Scientist: The target is a PIN domain-containing protein from Cyanophyceae: MKVIIDTNVLIAANGRDCPQVTPKCQLRTGQYLRDIKENGIIVIDNQWLILKEYRNKVNQTGQPGIGDAFLKWVLTNQTNSQRCQQVKIHPSEDNSFQEFPDDPQLKKFDPSDRKFVAVALAAQDCPPIINAVDSDWAEFYEALTIYGISIEFLCGEIVSPQTTQAQVPNPP

The starting nanobody, numbered sequentially along its chain: QVQLVESGGGLVRTGGSLRLSCAASGSDLRYLKFKWYRQAPGLQREWIATILVNGFTNYASSVEGRFTGSRENEETVYLYLNNLEPEDTAVYYCEVFVARTRERYWGQGTQVTVSS

Modelled complex:
């Protein structure tokens, strides 16, 4: 099982300072990260863009949470191709990427999240992007899925119904 | 249903150039992501390039700098093979991924033979 994991999954699994994260969301994200660590492959870029964001936003002080343990596991395994797939992506101007679609419907998509989309599109199998809860990803869901992006929301009870399947919506 | 036709293969001397094409036909031909693969005799099929919906192309390290992918339009892509070497001799295959259905289709392949 190959997956791209948004930073908010690690944050939710830790559970600290996350007012939008229910106990169910924390449990689900924590279980998901354990499953990937045991039986999955994480997909990241090869330029430390995703790992730098993980390190900057995942709290590594105090008692380690499940998200902290997962980050340590990724850092330890980043060069092991059986556990971590690194994908080359090409930064462009305006904090975007050559792989990111030049589409008016995506012009306002948060530049800080574009690296996850670029990795998904550059990867051989377009692995799903795993999210915990994020209304910005949900807002752009239809525009992203047109390009074959699959988005899964682990905490769907917090996000709109359009997140129940990270698949392309029916075309117009 | 999508059908793919590769063309442009042939016999060329070392240092020569070829242009391969892959043309999709059928229904629902928007948002196509194309890939090029090759298979030399006795070897496993090797990924060589991916041409994204927006036309940006990623390459395997084995061909980067010598091969160039481009997108003519929504249904047709090219692969320009430059500075060919005998090791580039293979059947070249095109794959298309249809974003809406997430289905994949393969062409029949086109033979490239590089002689010394």
């Amino acid at each position: 099982m190959k997956v791209i994991i948004d930073t908010n999954v690690l944050i939710a699994a830790n559970g600290r300072d996350c007012p939008q994260v229910t106990p169910k969301c924390q449990l689900r994200t924590g279980q998901y990260l354990r499953d990937i660590k045991e039986n999955g492959i994480i997909v990241i870029d090869n330029q430390w863009l995703i790992l730098k964001e993980y390190r900057n936003k995942v709290n590594q002080t105090g008692q380690p949470g499940i998200g902290d343990a997962f980050l340590k596991w990724v850092l330890t395994n980043q060069t092991n191709s059986q556990r971590c797939q690194q994908v080359k992506i090409h930064p462009s101007e305006d904090n975007s990427f050559q792989e990111f679609p030049d589409d008016p419907q995506l012009k306002k998509f948060d530049p800080s999240d574009r690296k996850f989309v670029a990795v998904a599109l550059a990867a051989q199998d377009c692995p799903p992007i795993i999210n915990a809860v994020d209304s910005d990803w949900a807002e752009f869901y239809e525009a992203l899925t047109i390009y074959g992006i699959s988005i899964e929301f682990l905490c769907g009870e917090i996000v709109s119904p359009q997140t129940t399947q990270a698949q392309v919506p029916n075309p117009p | 249903q999508v059908q793919l036709v590769e063309s442009g293969g042939g016999l060329v001397r070392t240092g020569g150039s070829l242009r391969l094409s892959c043309a999709a036909s059928g229904s629902d031909l928007r948002y196509l992501k194309f890939k090029w693969y090759r298979q030399a005799p006795g070897l496993q099929r090797e990924w060589i390039a991916t041409i994204l919906v927006n036309g940006f192309t990623n390459y395997a390290s084995s061909v980067e700098g010598r091969f160039t992918g481009s997108r003519e339009n929504e249904e047709t892509v090219y692969l320009y093979l430059n500075n060919l070497e005998p090791e580039d001799t293979a059947v070249y295959y095109c794959e298309v991924f249809v974003a809406r259905t997430r289905e994949r289709y393969w062409g029949q392949g086109t033979q490239v033979t590089v002689s010394s």

Colleague: Nothing here is measured in a lab; every structure and effect is a computed prediction.

Scientist: Does p.Phe56Tyr push the binder's affinity up or down?

Colleague: Down, by prediction. Phe56 in CDR2 rests against target His90, Gln98 and Glu99. Tyrosine adds only a hydroxyl, which may be awkward to accommodate there, but the variant has no reliable pose to show why.

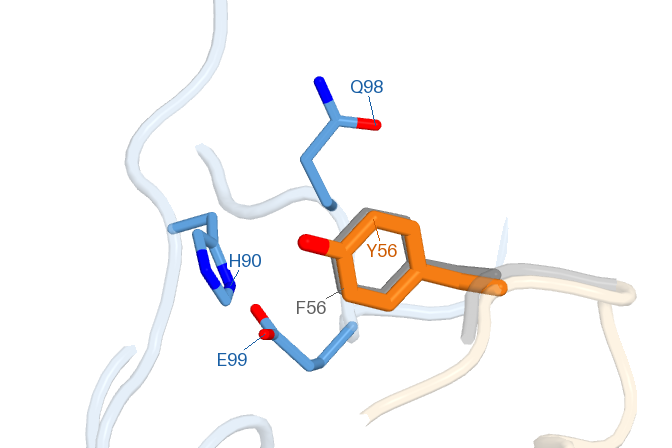
Close-up of p.Phe56Tyr with target His90, Gln98 and Glu99, showing the old side chain in gray, the new in orange and target residues in blue. Here and below, any dashes link polar atoms that lie close in one sampled model; the description keeps to bonds found in a majority of the models.

Scientist: If p.Arg102Ser were the only difference from the incumbent, would binding remain the same?

Colleague: No, it is predicted to decrease. Arg102 in CDR3 hydrogen-bonds to the backbone of target Gly148. Serine is probably too short to reach, though its complex is too uncertain to tell.

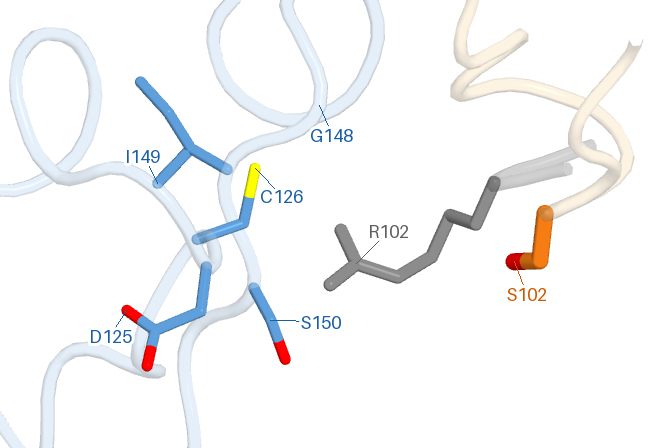
Close-up of p.Arg102Ser with target Asp125, Cys126 and Gly148.

Scientist: Would you expect p.Lys33Ile to help the binder engage the target?

Colleague: Yes, it should help, and it joins the incumbent. Lys33 in CDR1 hydrogen-bonds to the backbone of target Leu121 and Ala123, whereas isoleucine just grazes Leu121 and Tyr147. Perhaps sheltering a charge beside those hydrophobic residues costs more than the bonds repay.

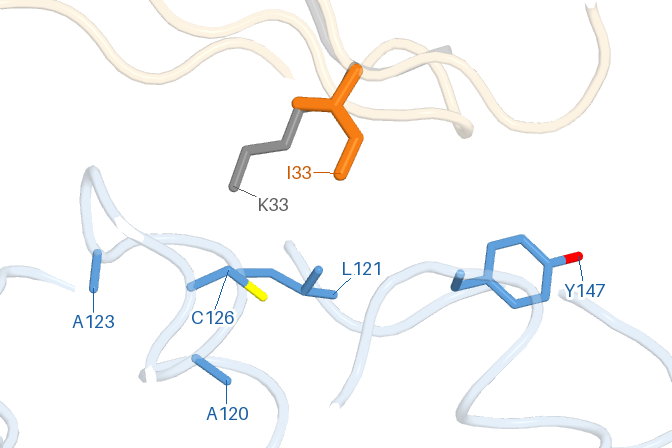
Close-up of p.Lys33Ile with target Leu121, Ala123 and Tyr147.

Scientist: What's the binding outcome of p.Tyr31Phe?

Colleague: A large predicted reduction. Tyr31 in CDR1 lies against Ile146 and Tyr147 on a target helix. Phenylalanine keeps the ring, yet no dependable pose emerges. The hydroxyl seems to matter, although these contacts don't explain why.

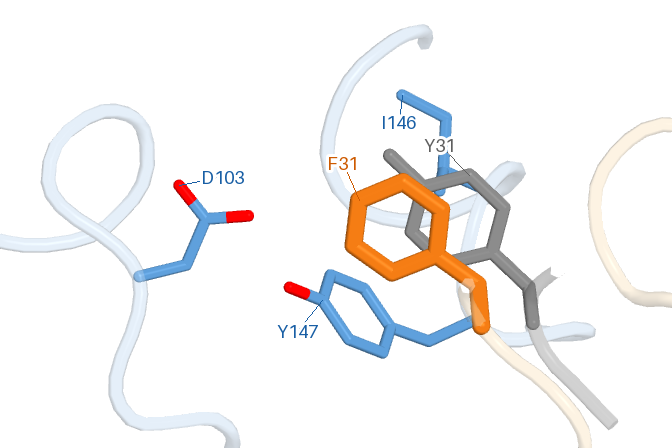
Close-up of p.Tyr31Phe with target Ile146 and Tyr147.

Scientist: Does the p.Tyr31Trp variant hold onto the target as well as the incumbent?

Colleague: No, its modelled hold is far weaker, again without a trustworthy pose. Tryptophan offers a bigger ring and a differently placed donor, so aromatic character alone seems insufficient beside target Ile146 and Tyr147.

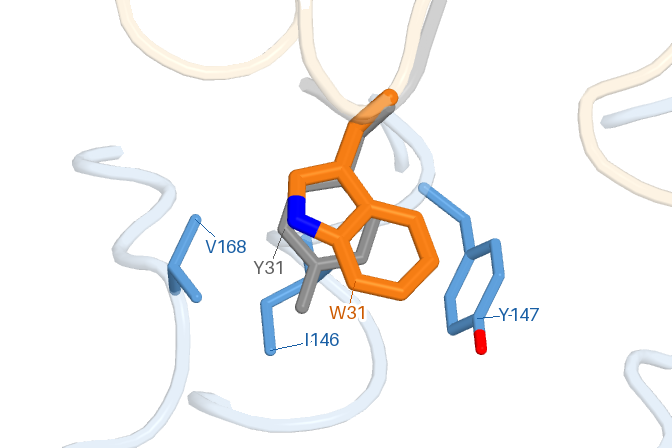
Close-up of p.Tyr31Trp with target Ile146, Tyr147 and Val168.

Scientist: Would p.Thr57Val be worth keeping for binding purposes?

Colleague: Yes, predicted binding improves, so it stays. Valine swaps a hydroxyl for a methyl in CDR2. Neither residue touches the target consistently, so contacts don't account for the gain.

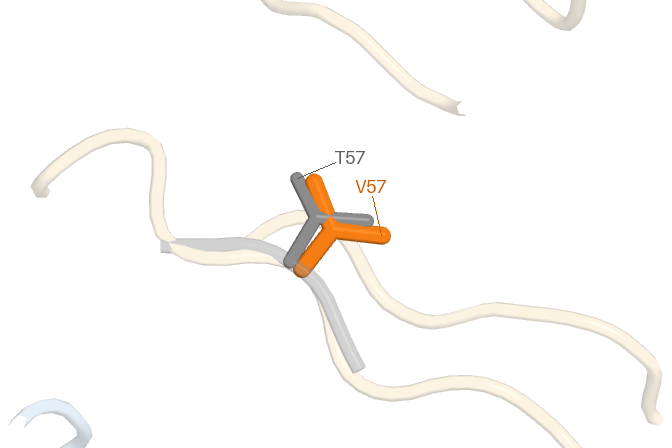
Close-up of p.Thr57Val, with no target residue near enough to draw.

Scientist: Which way does p.Phe97Met move affinity?

Colleague: Up, as computed, and it is carried forward. Phe97 in CDR3 only brushes target Gly148, and methionine makes no lasting contact. However, binder Arg102 gains a hydrogen bond to the backbone of target Cys126. The slimmer, flexible side chain may give that arginine room to settle.

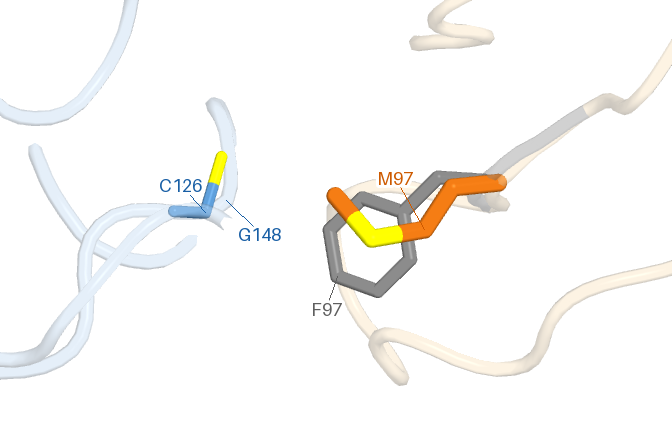
Close-up of p.Phe97Met with target Cys126 and Gly148.

Scientist: With p.Val53Leu as the only change, would binding stay the same?

Colleague: No, it is expected to fall. Both side chains pack against target Tyr147 from CDR2, but with leucine, binder Tyr31 loses its own contact with that ring. The extra carbon may crowd a shared surface.

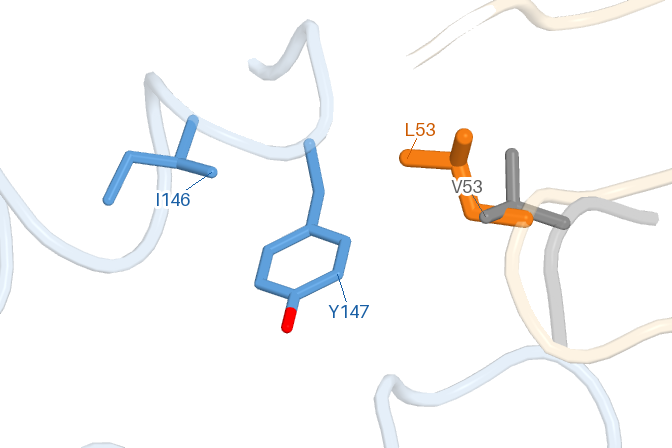
Close-up of p.Val53Leu with target Ile146 and Tyr147.

Scientist: Should p.Arg100Tyr help engagement?

Colleague: Yes, it is predicted to, and the incumbent takes it on. Arg100 in CDR3 leans on target Ile146. Tyrosine keeps that contact, adds a backbone-to-backbone hydrogen bond with it, and reaches target Val168. Binder Arg30 now bonds to Val168's backbone, while binder Tyr31 packs against Val168 and bonds to the backbone of target Pro169. The ring plausibly offers a hydrophobic ledge for this C-terminal stretch.

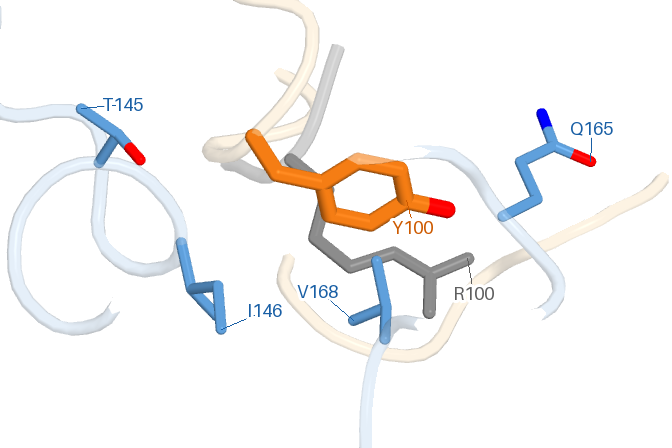
Close-up of p.Arg100Tyr with target Ile146, Gln165 and Val168.

Scientist: What does p.Tyr31Phe do to binding in this background?

Colleague: It brings a predicted reduction. Tyr31 now touches target Ile146, Tyr147, Val168, Pro169 and Pro171, and hydrogen-bonds to the backbone of Pro169 and Asn170. Phenylalanine retains only the packing against Ile146, Tyr147 and Pro169, and binder Arg30 loses its bond to Val168. Here the hydroxyl appears to secure the target's tail.

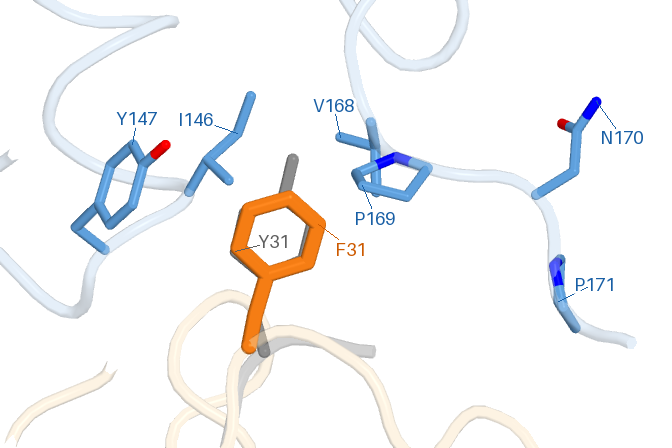
Close-up of p.Tyr31Phe with target Ile146, Tyr147 and Val168 through Pro171.

Scientist: Does the p.Arg30Leu variant hold on as well as before?

Colleague: No, less well in the prediction. Arg30 in CDR1 bonds to the backbone of target Val168 and lies against Pro171; leucine keeps neither contact. Binder Tyr31 and Tyr100 both let go of Val168, and Tyr31 loses its Pro169 bond, suggesting these contacts support one another.

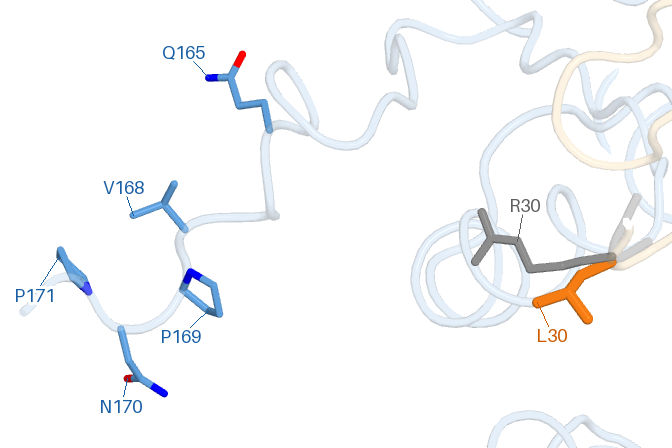
Close-up of p.Arg30Leu with target Val168, Pro169 and Pro171.

Scientist: If p.Tyr31Val were adopted, would it be worth keeping?

Colleague: No, predicted binding declines sharply, with no credible pose. Valine lacks both the ring that meets target Ile146 and Tyr147 and the hydroxyl suited to the tail's backbone. Every replacement tried suggests that this site needs tyrosine's combination of shape and polarity.

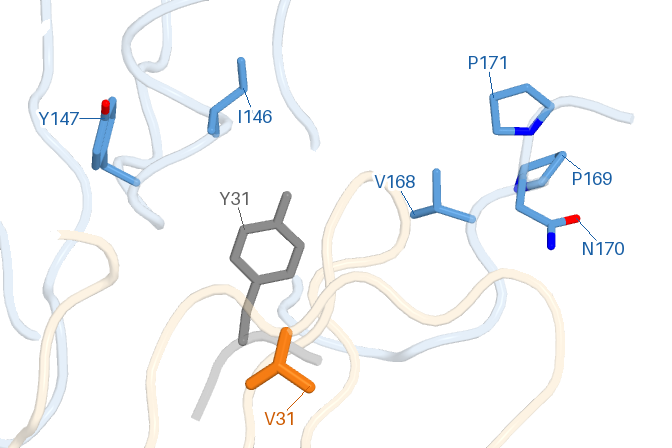
Close-up of p.Tyr31Val with target Ile146, Tyr147 and Val168 through Pro171.

Scientist: Does p.Arg30Asp send affinity up or down?

Colleague: Down, computationally. Aspartate loses arginine's contacts with target Val168 and Pro171, and binder Tyr31 loses its packing against both, plus its Pro169 bond. Like leucine, aspartate is shorter and cannot donate a side-chain hydrogen bond to a backbone carbonyl, which may explain both results.

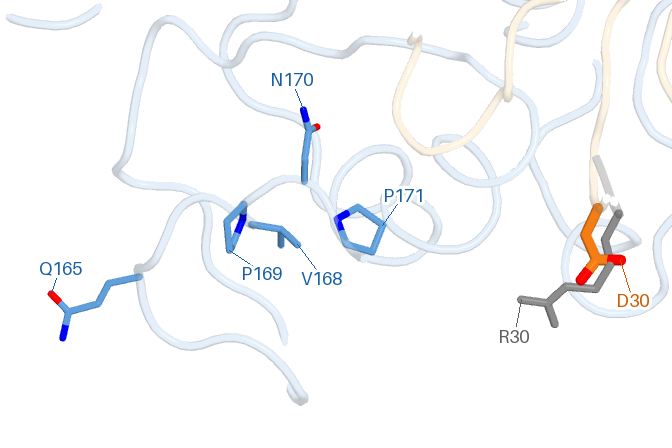
Close-up of p.Arg30Asp with target Val168, Pro169 and Pro171.

Scientist: Would binding be unchanged by p.Leu52Phe alone?

Colleague: No, it is predicted to drop steeply. Either residue at this CDR2 position meets target Glu99 and Leu121. With phenylalanine, binder Arg30 gains contact with target Asn170, but binder Asn58 parts from target Ala122. The ring may be too bulky, though such small shifts hardly explain the size of the loss.

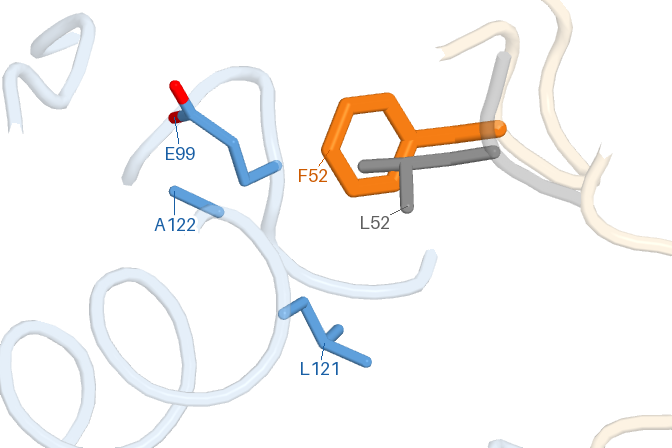
Close-up of p.Leu52Phe with target Glu99, Leu121 and Ala122.

Scientist: Do you expect p.Asn58Leu to aid engagement?

Colleague: No, it should hinder it greatly. Asn58 in CDR2 touches target Ala122; leucine does too and also meets Glu99, putting a nonpolar group beside an acid. Elsewhere, binder Arg30 and Tyr31 lose target Val168, and Tyr31's bond to Pro169 goes. A shift in the binder's seating might link these changes.

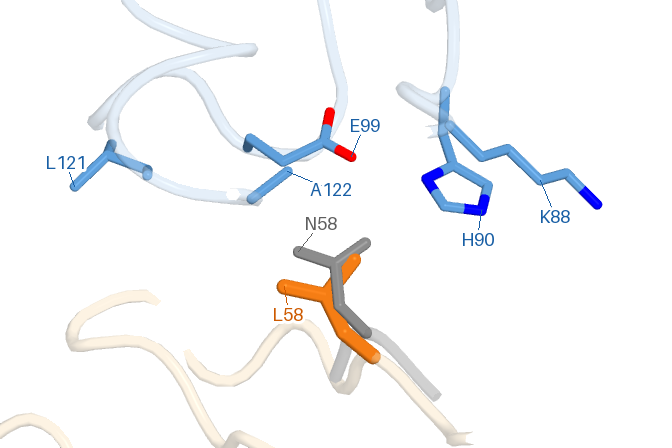
Close-up of p.Asn58Leu with target Glu99, Leu121 and Ala122.

Scientist: What's the outcome for binding with p.Ala99Asp?

Colleague: A large computed reduction, leaving no convincing pose. Binder Ala99 in CDR3 sets its methyl against target Tyr147. Aspartate probably forces extra bulk and a poorly solvated charge into that contact.

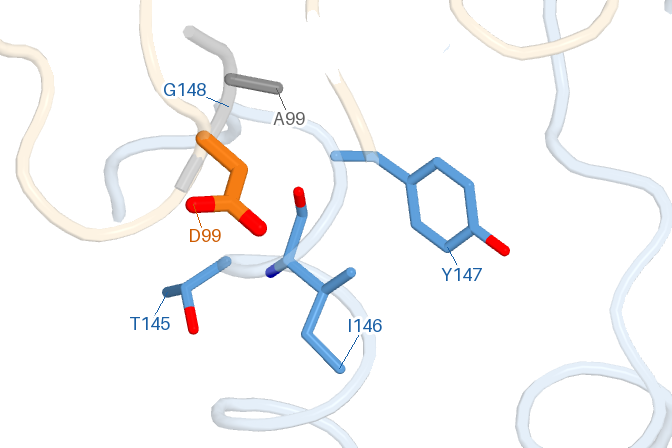
Close-up of p.Ala99Asp with target Ile146, Tyr147 and Gly148.

Scientist: Does the p.Thr50Trp variant keep as good a hold?

Colleague: No, its predicted hold is much poorer. Thr50 in CDR2 skims target Leu121. Tryptophan reaches target Ala123, Gln124 and Cys126, but binder Tyr100 loses its backbone bond to target Ile146. The large ring may wedge the partners apart despite touching more residues.

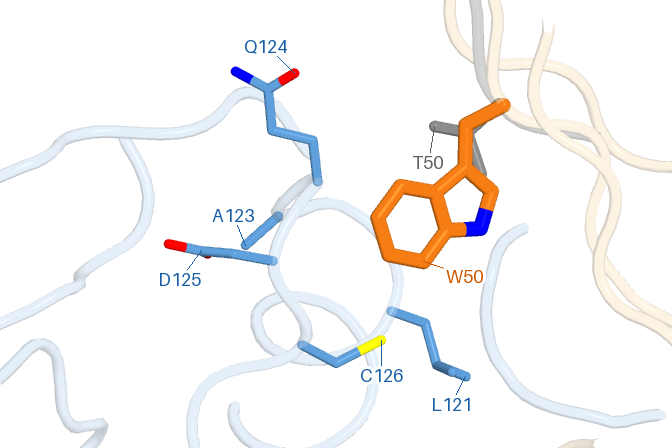
Close-up of p.Thr50Trp with target Ala123, Gln124 and Cys126.

Scientist: Which design comes out best overall?

Colleague: The one carrying p.Lys33Ile/p.Thr57Val/p.Phe97Met/p.Arg100Tyr, predicted to bind far better than the start, with a confidently modelled interface: QVQLVESGGGLVRTGGSLRLSCAASGSDLRYLIFKWYRQAPGLQREWIATILVNGFVNYASSVEGRFTGSRENEETVYLYLNNLEPEDTAVYYCEVMVAYTRERYWGQGTQVTVSS

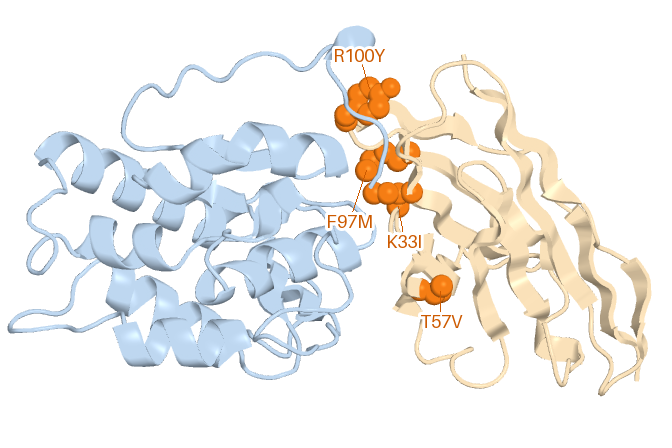
The whole final complex, with the target pale blue, the binder pale orange and side chains differing from the start as orange spheres.

Scientist: So what does this target want from a binder?

Colleague: The predictions favor close packing around target Ile146 and Tyr147, with binder tyrosines at 31 and 100 and compact hydrophobic residues at 53 and 99. Those tyrosines and binder Arg30 also hold the target's tail, from Val168 to Pro171.

They favor long hydrogen-bond donors facing the target's backbone: binder Arg30 to Val168, and binder Arg102 to Cys126 and Gly148. Binder Lys35 and Arg104 bond similarly to Gln124 and Asp125, though neither is varied here. In CDR2, they favor Phe56 against target His90, Gln98 and Glu99, Leu52 against Leu121, and polar Asn58 beside Ala122. Binder Ile33, Val57 and Met97 are preferred despite little or no direct contact.

They disfavor replacing binder Tyr31, shortening the arginines at 30 and 102, adding a hydroxyl at 56, placing leucine at 58 or an acid at 99, and enlarging positions 50, 52 or 53, even when the bigger residue touches more of the target.